# Designing an antibody Fv against arsenate reductase

The target is arsenate reductase, whose residues appear without a chain prefix: MTDLTLYHNPRCSKSRGALELLQAQGLTPIVVRYLETPLDAAQLKALLGKLQISARQLLRTGEEEYKTLNLVDESLSETQLIAAIATHPKLMERPILETADKAVIGRPPEKILEILP

Starting Fv, with heavy chain (HC) and light chain (LC) each numbered sequentially: VH: QVQLVQSGAEVKKPGASVKVSCKASGYTFTVLPMHWVRQAPGQGLEWMGYILSLPDDSEYNQKFKDRVTMTRDTSTSTVYMELSSLRSEDTAVYYCARLYLKQPGFAYWGQGTLVTVSS VL: DVVMTQSPLSLPVTLGQPASISCRSSQSLLSSNGNNRLHWFQQRPGQSPRRLIYKASNRSSGVPDRFSGSGSGTDFTLKISRVEAEDVGVYYCSQDFTEHTTFGGGTKVEIK

Predicted complex (target, then binder):
């Protein structure tokens, strides 16, 4: 029984690279296509707690929504940033590997090795 | 037992391009990304980017993004870094570097390739 | 990018005496595993860099036990308990907490 979840975008090369690396280790994660099945605010808060980063560190600053929502504004609260990611899942950095108690952003993909058994 | 062997030194004129090779031997060539780091004479280390082992794609330091291209030839276990529109400040030793298994930090470094850009 | 600041830039030491090098990062390097993604490299004159310490405190294989690393979050230290002639070179800290690796400016260790 594996407790590995990969938050995956199949059009992202680093996300595909993370999946390939897991398969090379003989592992089969649960694959969540987060653009099709977005995380809600509670799920994001839990994930950020495992990642031990702020919502701001999870943001893809090159996305159009980052600009149109003015997310560069440093006065925005953690709750506001989480809500933005929940509403606009393209803002979430990927890939992310999650276990029962840990998570890591797989950029470069080899970083996922940090949390494997 | 991983070895990273780079191509020899090059002398180039401003405006030219250079393509440095890094041949990997030992295990794990096809699963771990290869990074490139340069060092100008008397200066510190500067990360340039990495190329994925699979799929074929790269991530570059913003400083070099418009001038650098990284490619790979899996049949020869070789990666390449090409830097175009060379300037005198691109004179440096260029290194390829890679992790050892699950340990972070570059455990494997090529011997370095000196690229000299002079008019 | 994460800024890595080393001090001192130059460190003349007497053989057999201790040496200490500081590295400070512009953000925490502590990962979800409780591991600091801060690494130390030694570059002897004319050679490629060599990894000494990974994850702040783990010595690489073949590195003498006179080298030790400590620190967490944003402040890190590399210590050499008794400097030997072969320890001459430039020492770099590096972070790979973010996708874009960055290095400190280096600390040149030399025998006085």

All structures and outcomes here are predictions from a model, and none has been tested at the bench.

## Design 1

Q: Is binding lost with HC P55N and LC S32Q, taking the starting Fv as the reference?

A: Yes, predicted binding declines. In the reference, HC P55 in CDR-H2 rests against the target helix at S13 and R16. LC S32 in CDR-L1 lies against L51 and hydrogen-bonds to the A103 backbone. Asparagine loosens a proline-constrained loop, and glutamine may overshoot serine's short bond. The variant cannot be placed reliably, however, so its contacts are unknown.

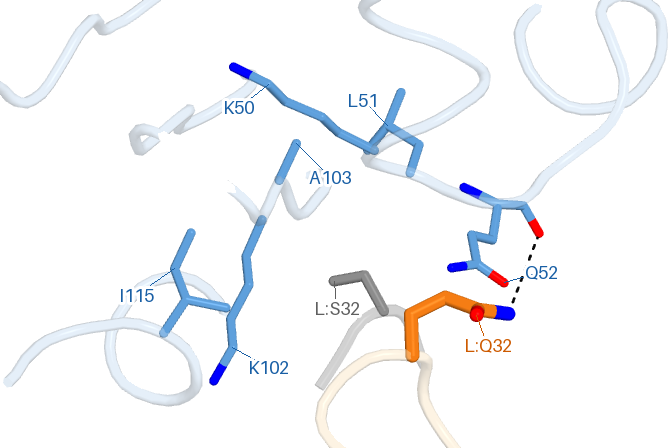
LC S32Q near target L51, Q52 and A103, with the old side chain gray, the new one orange and target residues blue. The close-ups each come from a single predicted structure, whose polar contacts are dashed; the text follows the consensus of the predictions, so the two can differ.

## Design 2

Q: How would you describe the impact of HC Y50R and HC K102R on binding?

A: Strongly negative, most likely, and no dependable pose emerges. HC Y50 normally sits against K14 and P108, while HC K102 in CDR-H3 meets L113 and hydrogen-bonds to the P117 backbone. Trading an aromatic ring for a positive charge beside a target lysine is a plausible problem, though either replacement could contribute.

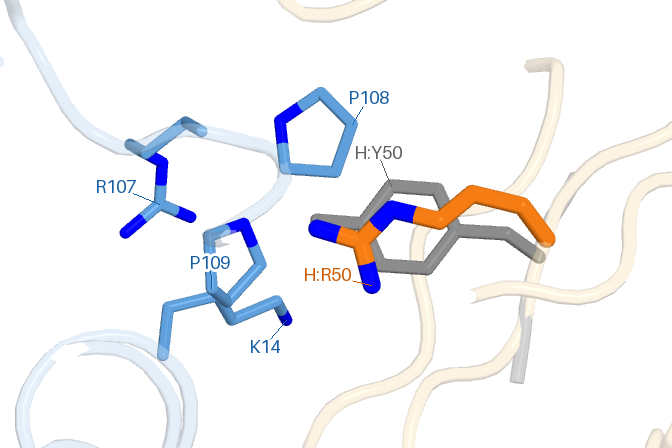
HC Y50R laid onto the reference pose, near target K14, R107, P108 and P109.

## Design 3

Q: Is the variant with HC L54G, HC S58A and LC F97W worse at binding the target than the reference?

A: No, it is predicted to be about equivalent. HC L54 only grazes G17, so glycine gives up little. LC W97 in CDR-L3 keeps both the I53 contact and the backbone hydrogen bond to K111, suggesting room for a larger ring. HC position 58 loses its backbone bond to K14, and HC P55 and HC D57 lose contacts with the same helix, at no evident net cost. The reference stays.

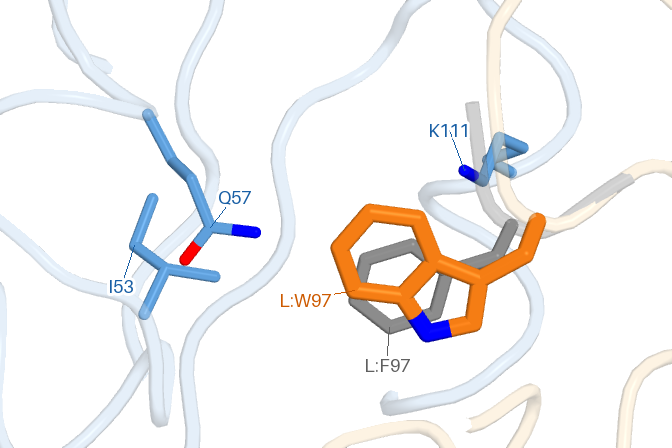
LC F97W beside target I53, Q57 and K111.

## Design 4

Q: Is binding lost with HC Y50F, LC R37N and LC T98I?

A: Yes, predicted binding falls sharply. HC position 50 loses its hydroxyl beside K14 and P108. LC position 37 gives up the charge behind its salt bridge to E114, and LC T98, which only brushes R107 and K111, becomes nonpolar. Without a trustworthy pose, we cannot tell which change matters.

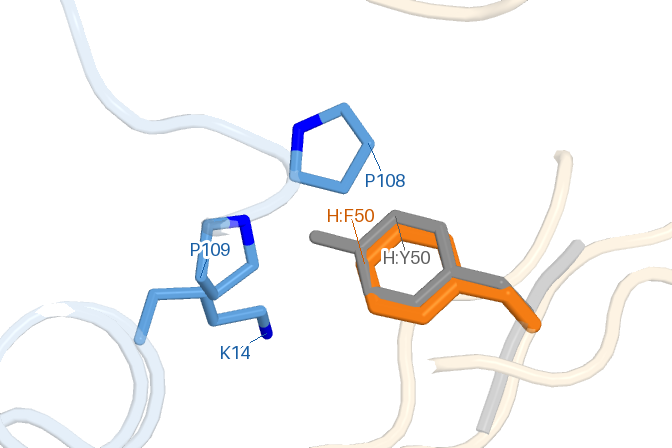
HC Y50F laid onto the reference pose, near target K14, P108 and P109.

## Design 5

Q: What impact do HC P55G, HC D57W and LC D96N have on binding?

A: A strongly negative one, most likely, with the binding geometry left uncertain. HC D57 hydrogen-bonds to S13 in the reference, a job poorly suited to bulky tryptophan. Glycine at HC position 55 removes the ring that meets S13 and R16. LC D96 has only a glancing contact with K111, though neutralizing it could weaken their attraction.

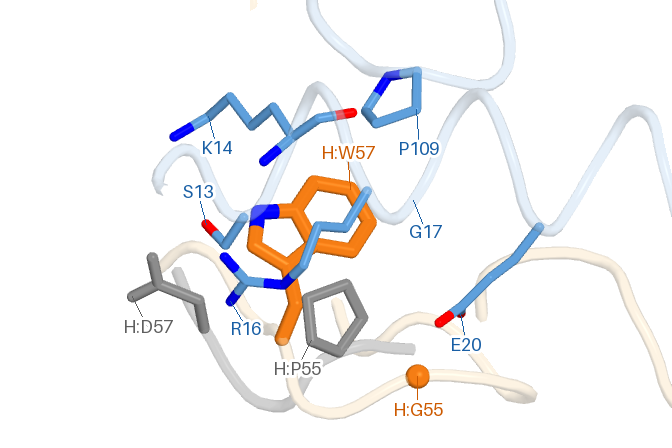
HC D57W and HC P55G near target S13, K14, R16 and E20.

## Design 6

Q: Does the variant with HC L54K, HC L99V and HC P104M bind worse than the reference?

A: No, it is predicted to bind better, and it becomes the reference. Where leucine skimmed G17, HC K54 reaches E20, bringing a positive side chain to an acidic one. In CDR-H3, HC V99 retains the E110 contact, and HC M104 lightly touches E110, K111 and L113, where proline made no lasting contact. HC Y50 also picks up P109, HC K102 bonds to the L116 backbone, and LC K55 meets E114. The credit belongs to the three replacements together.

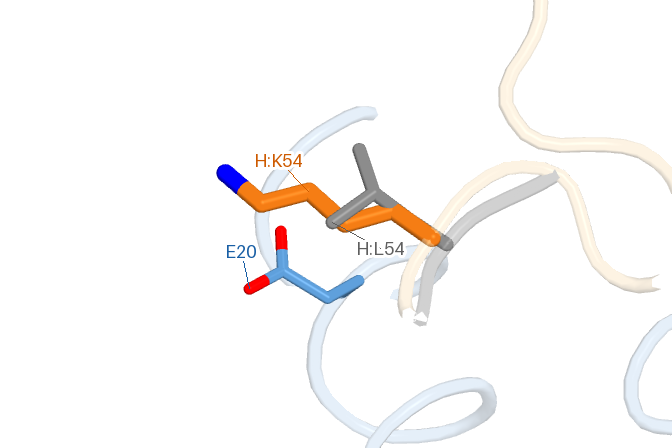
HC L54K beside target E20.

## Design 7

Q: Is binding lost with HC L52I, HC P55Y and LC F97Y?

A: Yes, modelled binding declines. HC Y55 keeps the S13 and R16 contacts and adds a hydrogen bond to E20, and salt bridges form from HC D57 to K14 and from HC E59 to R107. But HC I52 shifts from S13 to K14, and LC Y97 loses contact with I53, perhaps because its hydroxyl is unwelcome by that nonpolar side chain. New polar bonds do not guarantee a better design.

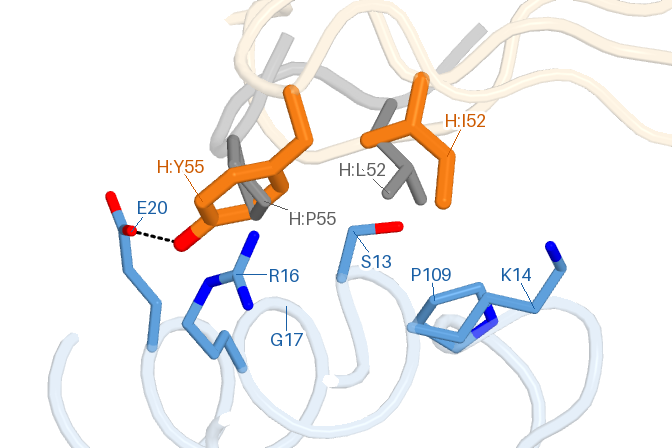
HC P55Y and HC L52I near target S13, K14, R16, E20 and P109.

## Design 8

Q: How would you describe the impact of HC P55Y, LC S31N and LC R37M on binding?

A: Strongly positive, most likely, and all three carry forward into the new reference. HC Y55 covers S13, R16 and G17 and hydrogen-bonds to E20. Glycine has no side chain, which may let the ring lie close to the helix. The salt bridges seen in design 7 reappear.

In CDR-L1, LC N31 hydrogen-bonds to E114, which serine was only grazing. LC M37 still touches E114 but gives up the salt bridge and the K111 contact. Removing a positive charge beside K111 may repay that loss, although no replacement is isolated here.

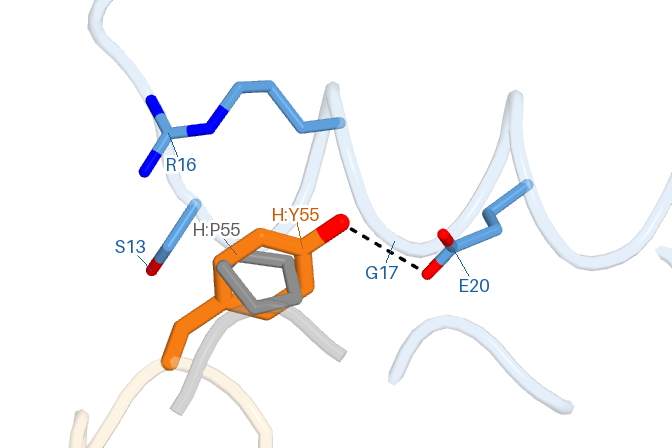
HC P55Y beside target S13, R16, G17 and E20.

## Design 9

Q: Is the variant with HC Y55D, HC D57T and LC T98P a worse binder than the reference?

A: Yes, it is predicted to be much worse, and it finds no convincing pose. Aspartate at HC position 55 removes the ring and puts negative charge near E20. Threonine at HC position 57 cannot form the K14 salt bridge. LC T98 hardly meets K111, but proline there could distort CDR-L3.

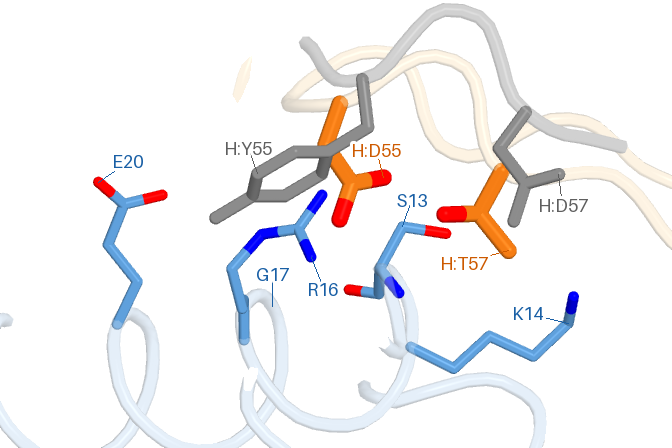
HC Y55D and HC D57T laid onto the reference pose, near target S13, K14, R16 and E20.

## Design 10

Q: Is binding lost with HC V31L and HC D56N?

A: No, the prediction is a gain, making this the reference. In CDR-H1, valine touches L21, while the longer HC L31 spans both E20 and L21. HC position 56 makes no stable target contact with either residue. HC L101 gains L113, although hydrogen bonds from HC H35 to E110 and from HC K102 to P117 disappear. Broader packing is a reasonable explanation, but the change in charge could also matter.

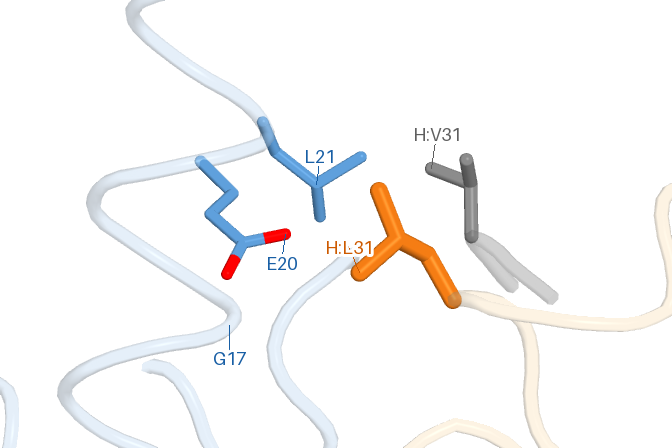
HC V31L beside target G17, E20 and L21.

## Design 11

Q: What is the impact of HC L52I, LC L30V and LC F97Y on binding?

A: Negative, most likely. HC I52 keeps P109 but loses K14, possibly because isoleucine branches closer to the backbone than leucine does. LC Y97 keeps its backbone bond to K111 and again loses I53. LC position 30 merely brushes Q52 before and after, and the hydrogen bond from LC Q27 to Q57 disappears.

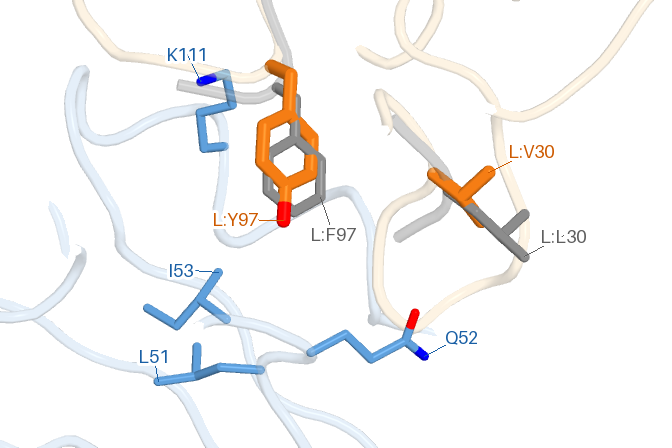
LC F97Y and LC L30V near target L51, Q52, I53 and K111.

## Design 12

Q: Does the variant with LC N35P and LC T98V bind worse than the reference?

A: Yes, much worse in the prediction. LC position 35 loses a faint contact with E114, and LC V98 just skims R107 and K111. These small changes hardly explain the drop. Proline may reshape CDR-L1, which would fit the loss of hydrogen bonds from LC Q27 to Q57 and from LC N33 to target K102.

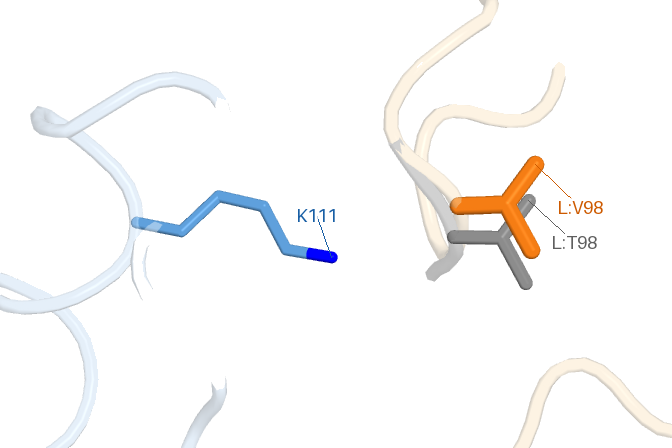
LC T98V beside target K111.

## Design 13

Q: Is binding lost with just HC L52I and LC F97Y?

A: Yes, computed binding declines. As in design 11, HC position 52 loses K14 and LC position 97 loses I53, so LC L30V is not needed for the decline. This pair may also explain why design 7 falls short despite carrying HC Y55. The two replacements always appear together, so their effects remain entangled.

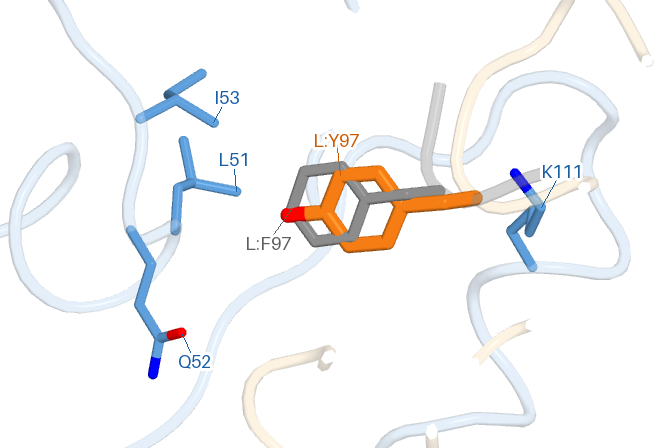
LC F97Y near target L51, Q52, I53 and K111.

## Design 14

Q: How would you describe the impact of HC Y55P, HC S58A and LC M37R on binding?

A: Strongly negative, most likely. HC P55 retains S13 and R16 but loses G17 and the E20 hydrogen bond, and the HC D57 salt bridge goes too. LC R37 regains its bridge to E114 while again placing like charge next to K111. HC position 58 stays marginal at K14. The two reversals of design 8 are the likelier causes.

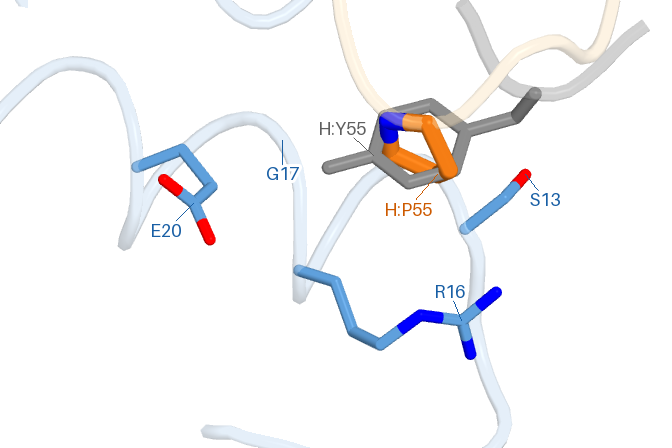
HC Y55P beside target S13, R16, G17 and E20.

## Design 15

Q: Is the variant with HC Y50F and LC S32A worse at binding than the reference?

A: Yes, it is expected to be far worse. Each replacement deletes one hydroxyl. HC F50 still meets K14 and P108, so its contacts reveal no penalty, though design 4 also carries it and fares badly. LC A32 rests against L51 and Q52 but loses serine's contact with target K102 and its hydrogen bonds to Q52 and A103. That loss is the more visible explanation.

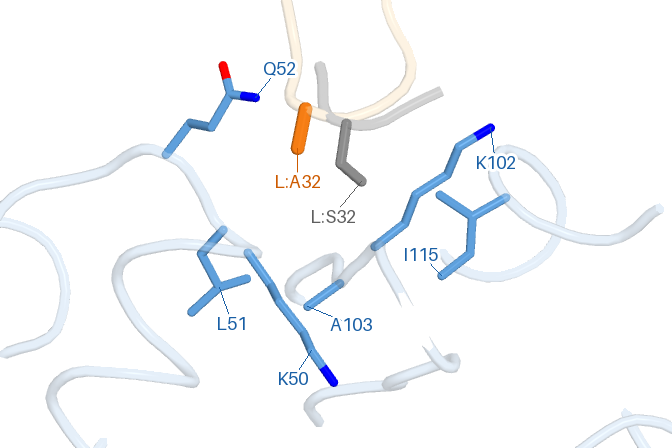
LC S32A near target L51, Q52, K102 and A103.

## Design 16

Q: Is binding lost with HC Y55I, HC D57N and LC K55R?

A: Yes, predicted binding drops steeply. HC I55 reaches only S13, giving up R16, G17 and E20. HC N57 hydrogen-bonds to S13 and K14 but lacks the charge for a salt bridge. In CDR-L2, LC R55 preserves the bridge to E114, which points toward the HC replacements.

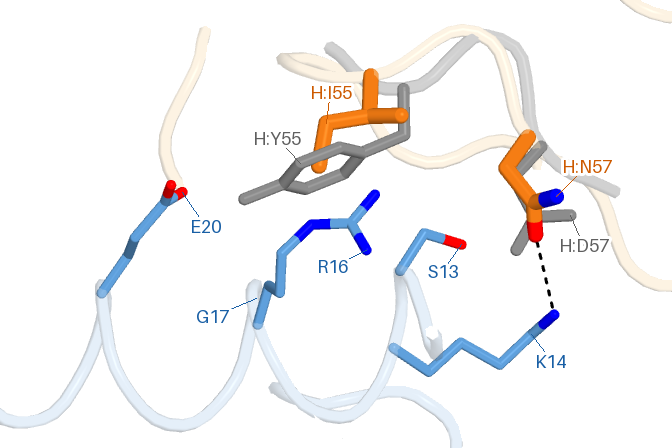
HC Y55I and HC D57N near target S13, K14, R16, G17 and E20.

## Design 17

Q: What impact do HC Y55P, HC E59T and LC L30Q have on binding?

A: A strongly negative one, most likely. HC P55 touches only S13, and HC T59 trades the R107 salt bridge for a hydrogen bond to K14. The bridge from HC D57 to K14 also disappears, while LC position 30 remains peripheral at Q52. Reduced helix coverage and lost charge pairing probably both contribute.

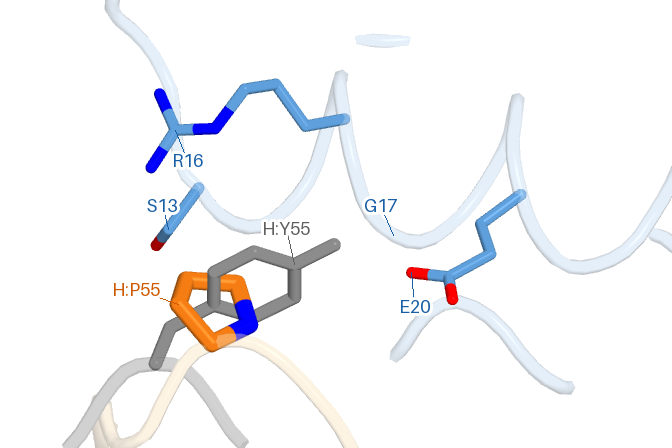
HC Y55P beside target S13, R16, G17 and E20.

## What this target wants

Design 10 is the best overall, with a confidently modelled interface and far better predicted binding than the start. It carries HC V31L, L54K, P55Y, D56N, L99V and P104M, plus LC S31N and R37M.

Final sequence: VH: QVQLVQSGAEVKKPGASVKVSCKASGYTFTLLPMHWVRQAPGQGLEWMGYILSKYNDSEYNQKFKDRVTMTRDTSTSTVYMELSSLRSEDTAVYYCARVYLKQMGFAYWGQGTLVTVSS VL: DVVMTQSPLSLPVTLGQPASISCRSSQSLLNSNGNNMLHWFQQRPGQSPRRLIYKASNRSSGVPDRFSGSGSGTDFTLKISRVEAEDVGVYYCSQDFTEHTTFGGGTKVEIK

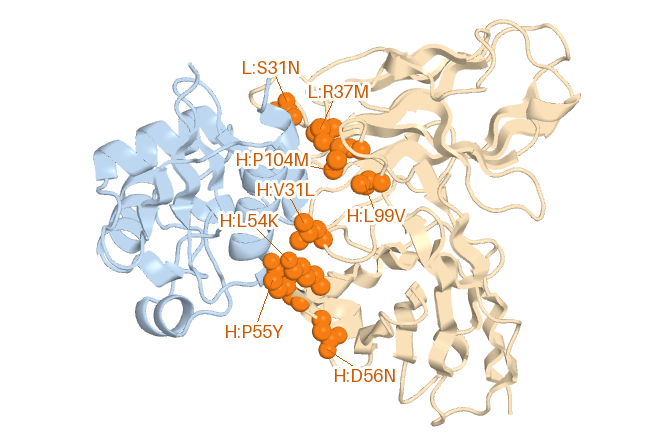
The final complex, with the target pale blue, the binder pale orange and side chains that differ from the start as orange spheres.

Because replacements come in groups, each preference is an inference. Along the target helix from S13 to L21, the predictions favor a broad ring with a hydrogen-bonding tip at HC Y55, a positive HC K54 to pair with E20, and leucine at HC position 31. They favor acidic HC D57 and HC E59 opposite K14 and R107, with HC Y50 and HC L52 fitted against K14, P108 and P109.

Around E110 to L113, they favor nonpolar side chains at HC V99, HC L101 and HC M104. E114 is served by a hydrogen bond from LC N31, a salt bridge from LC K55 and a neutral LC M37. Small, polar LC S32 and LC N33 suit the region around target K102 and A103, and an aromatic without a hydroxyl at LC position 97 suits I53.

The predictions disfavor shrinking HC Y55, neutralizing the CDR-H2 acids that face the target, and restoring arginine beside K111. They also caution against replacing HC Y50 or LC S32, adding prolines to the LC loops, and combining HC L52I with LC F97Y.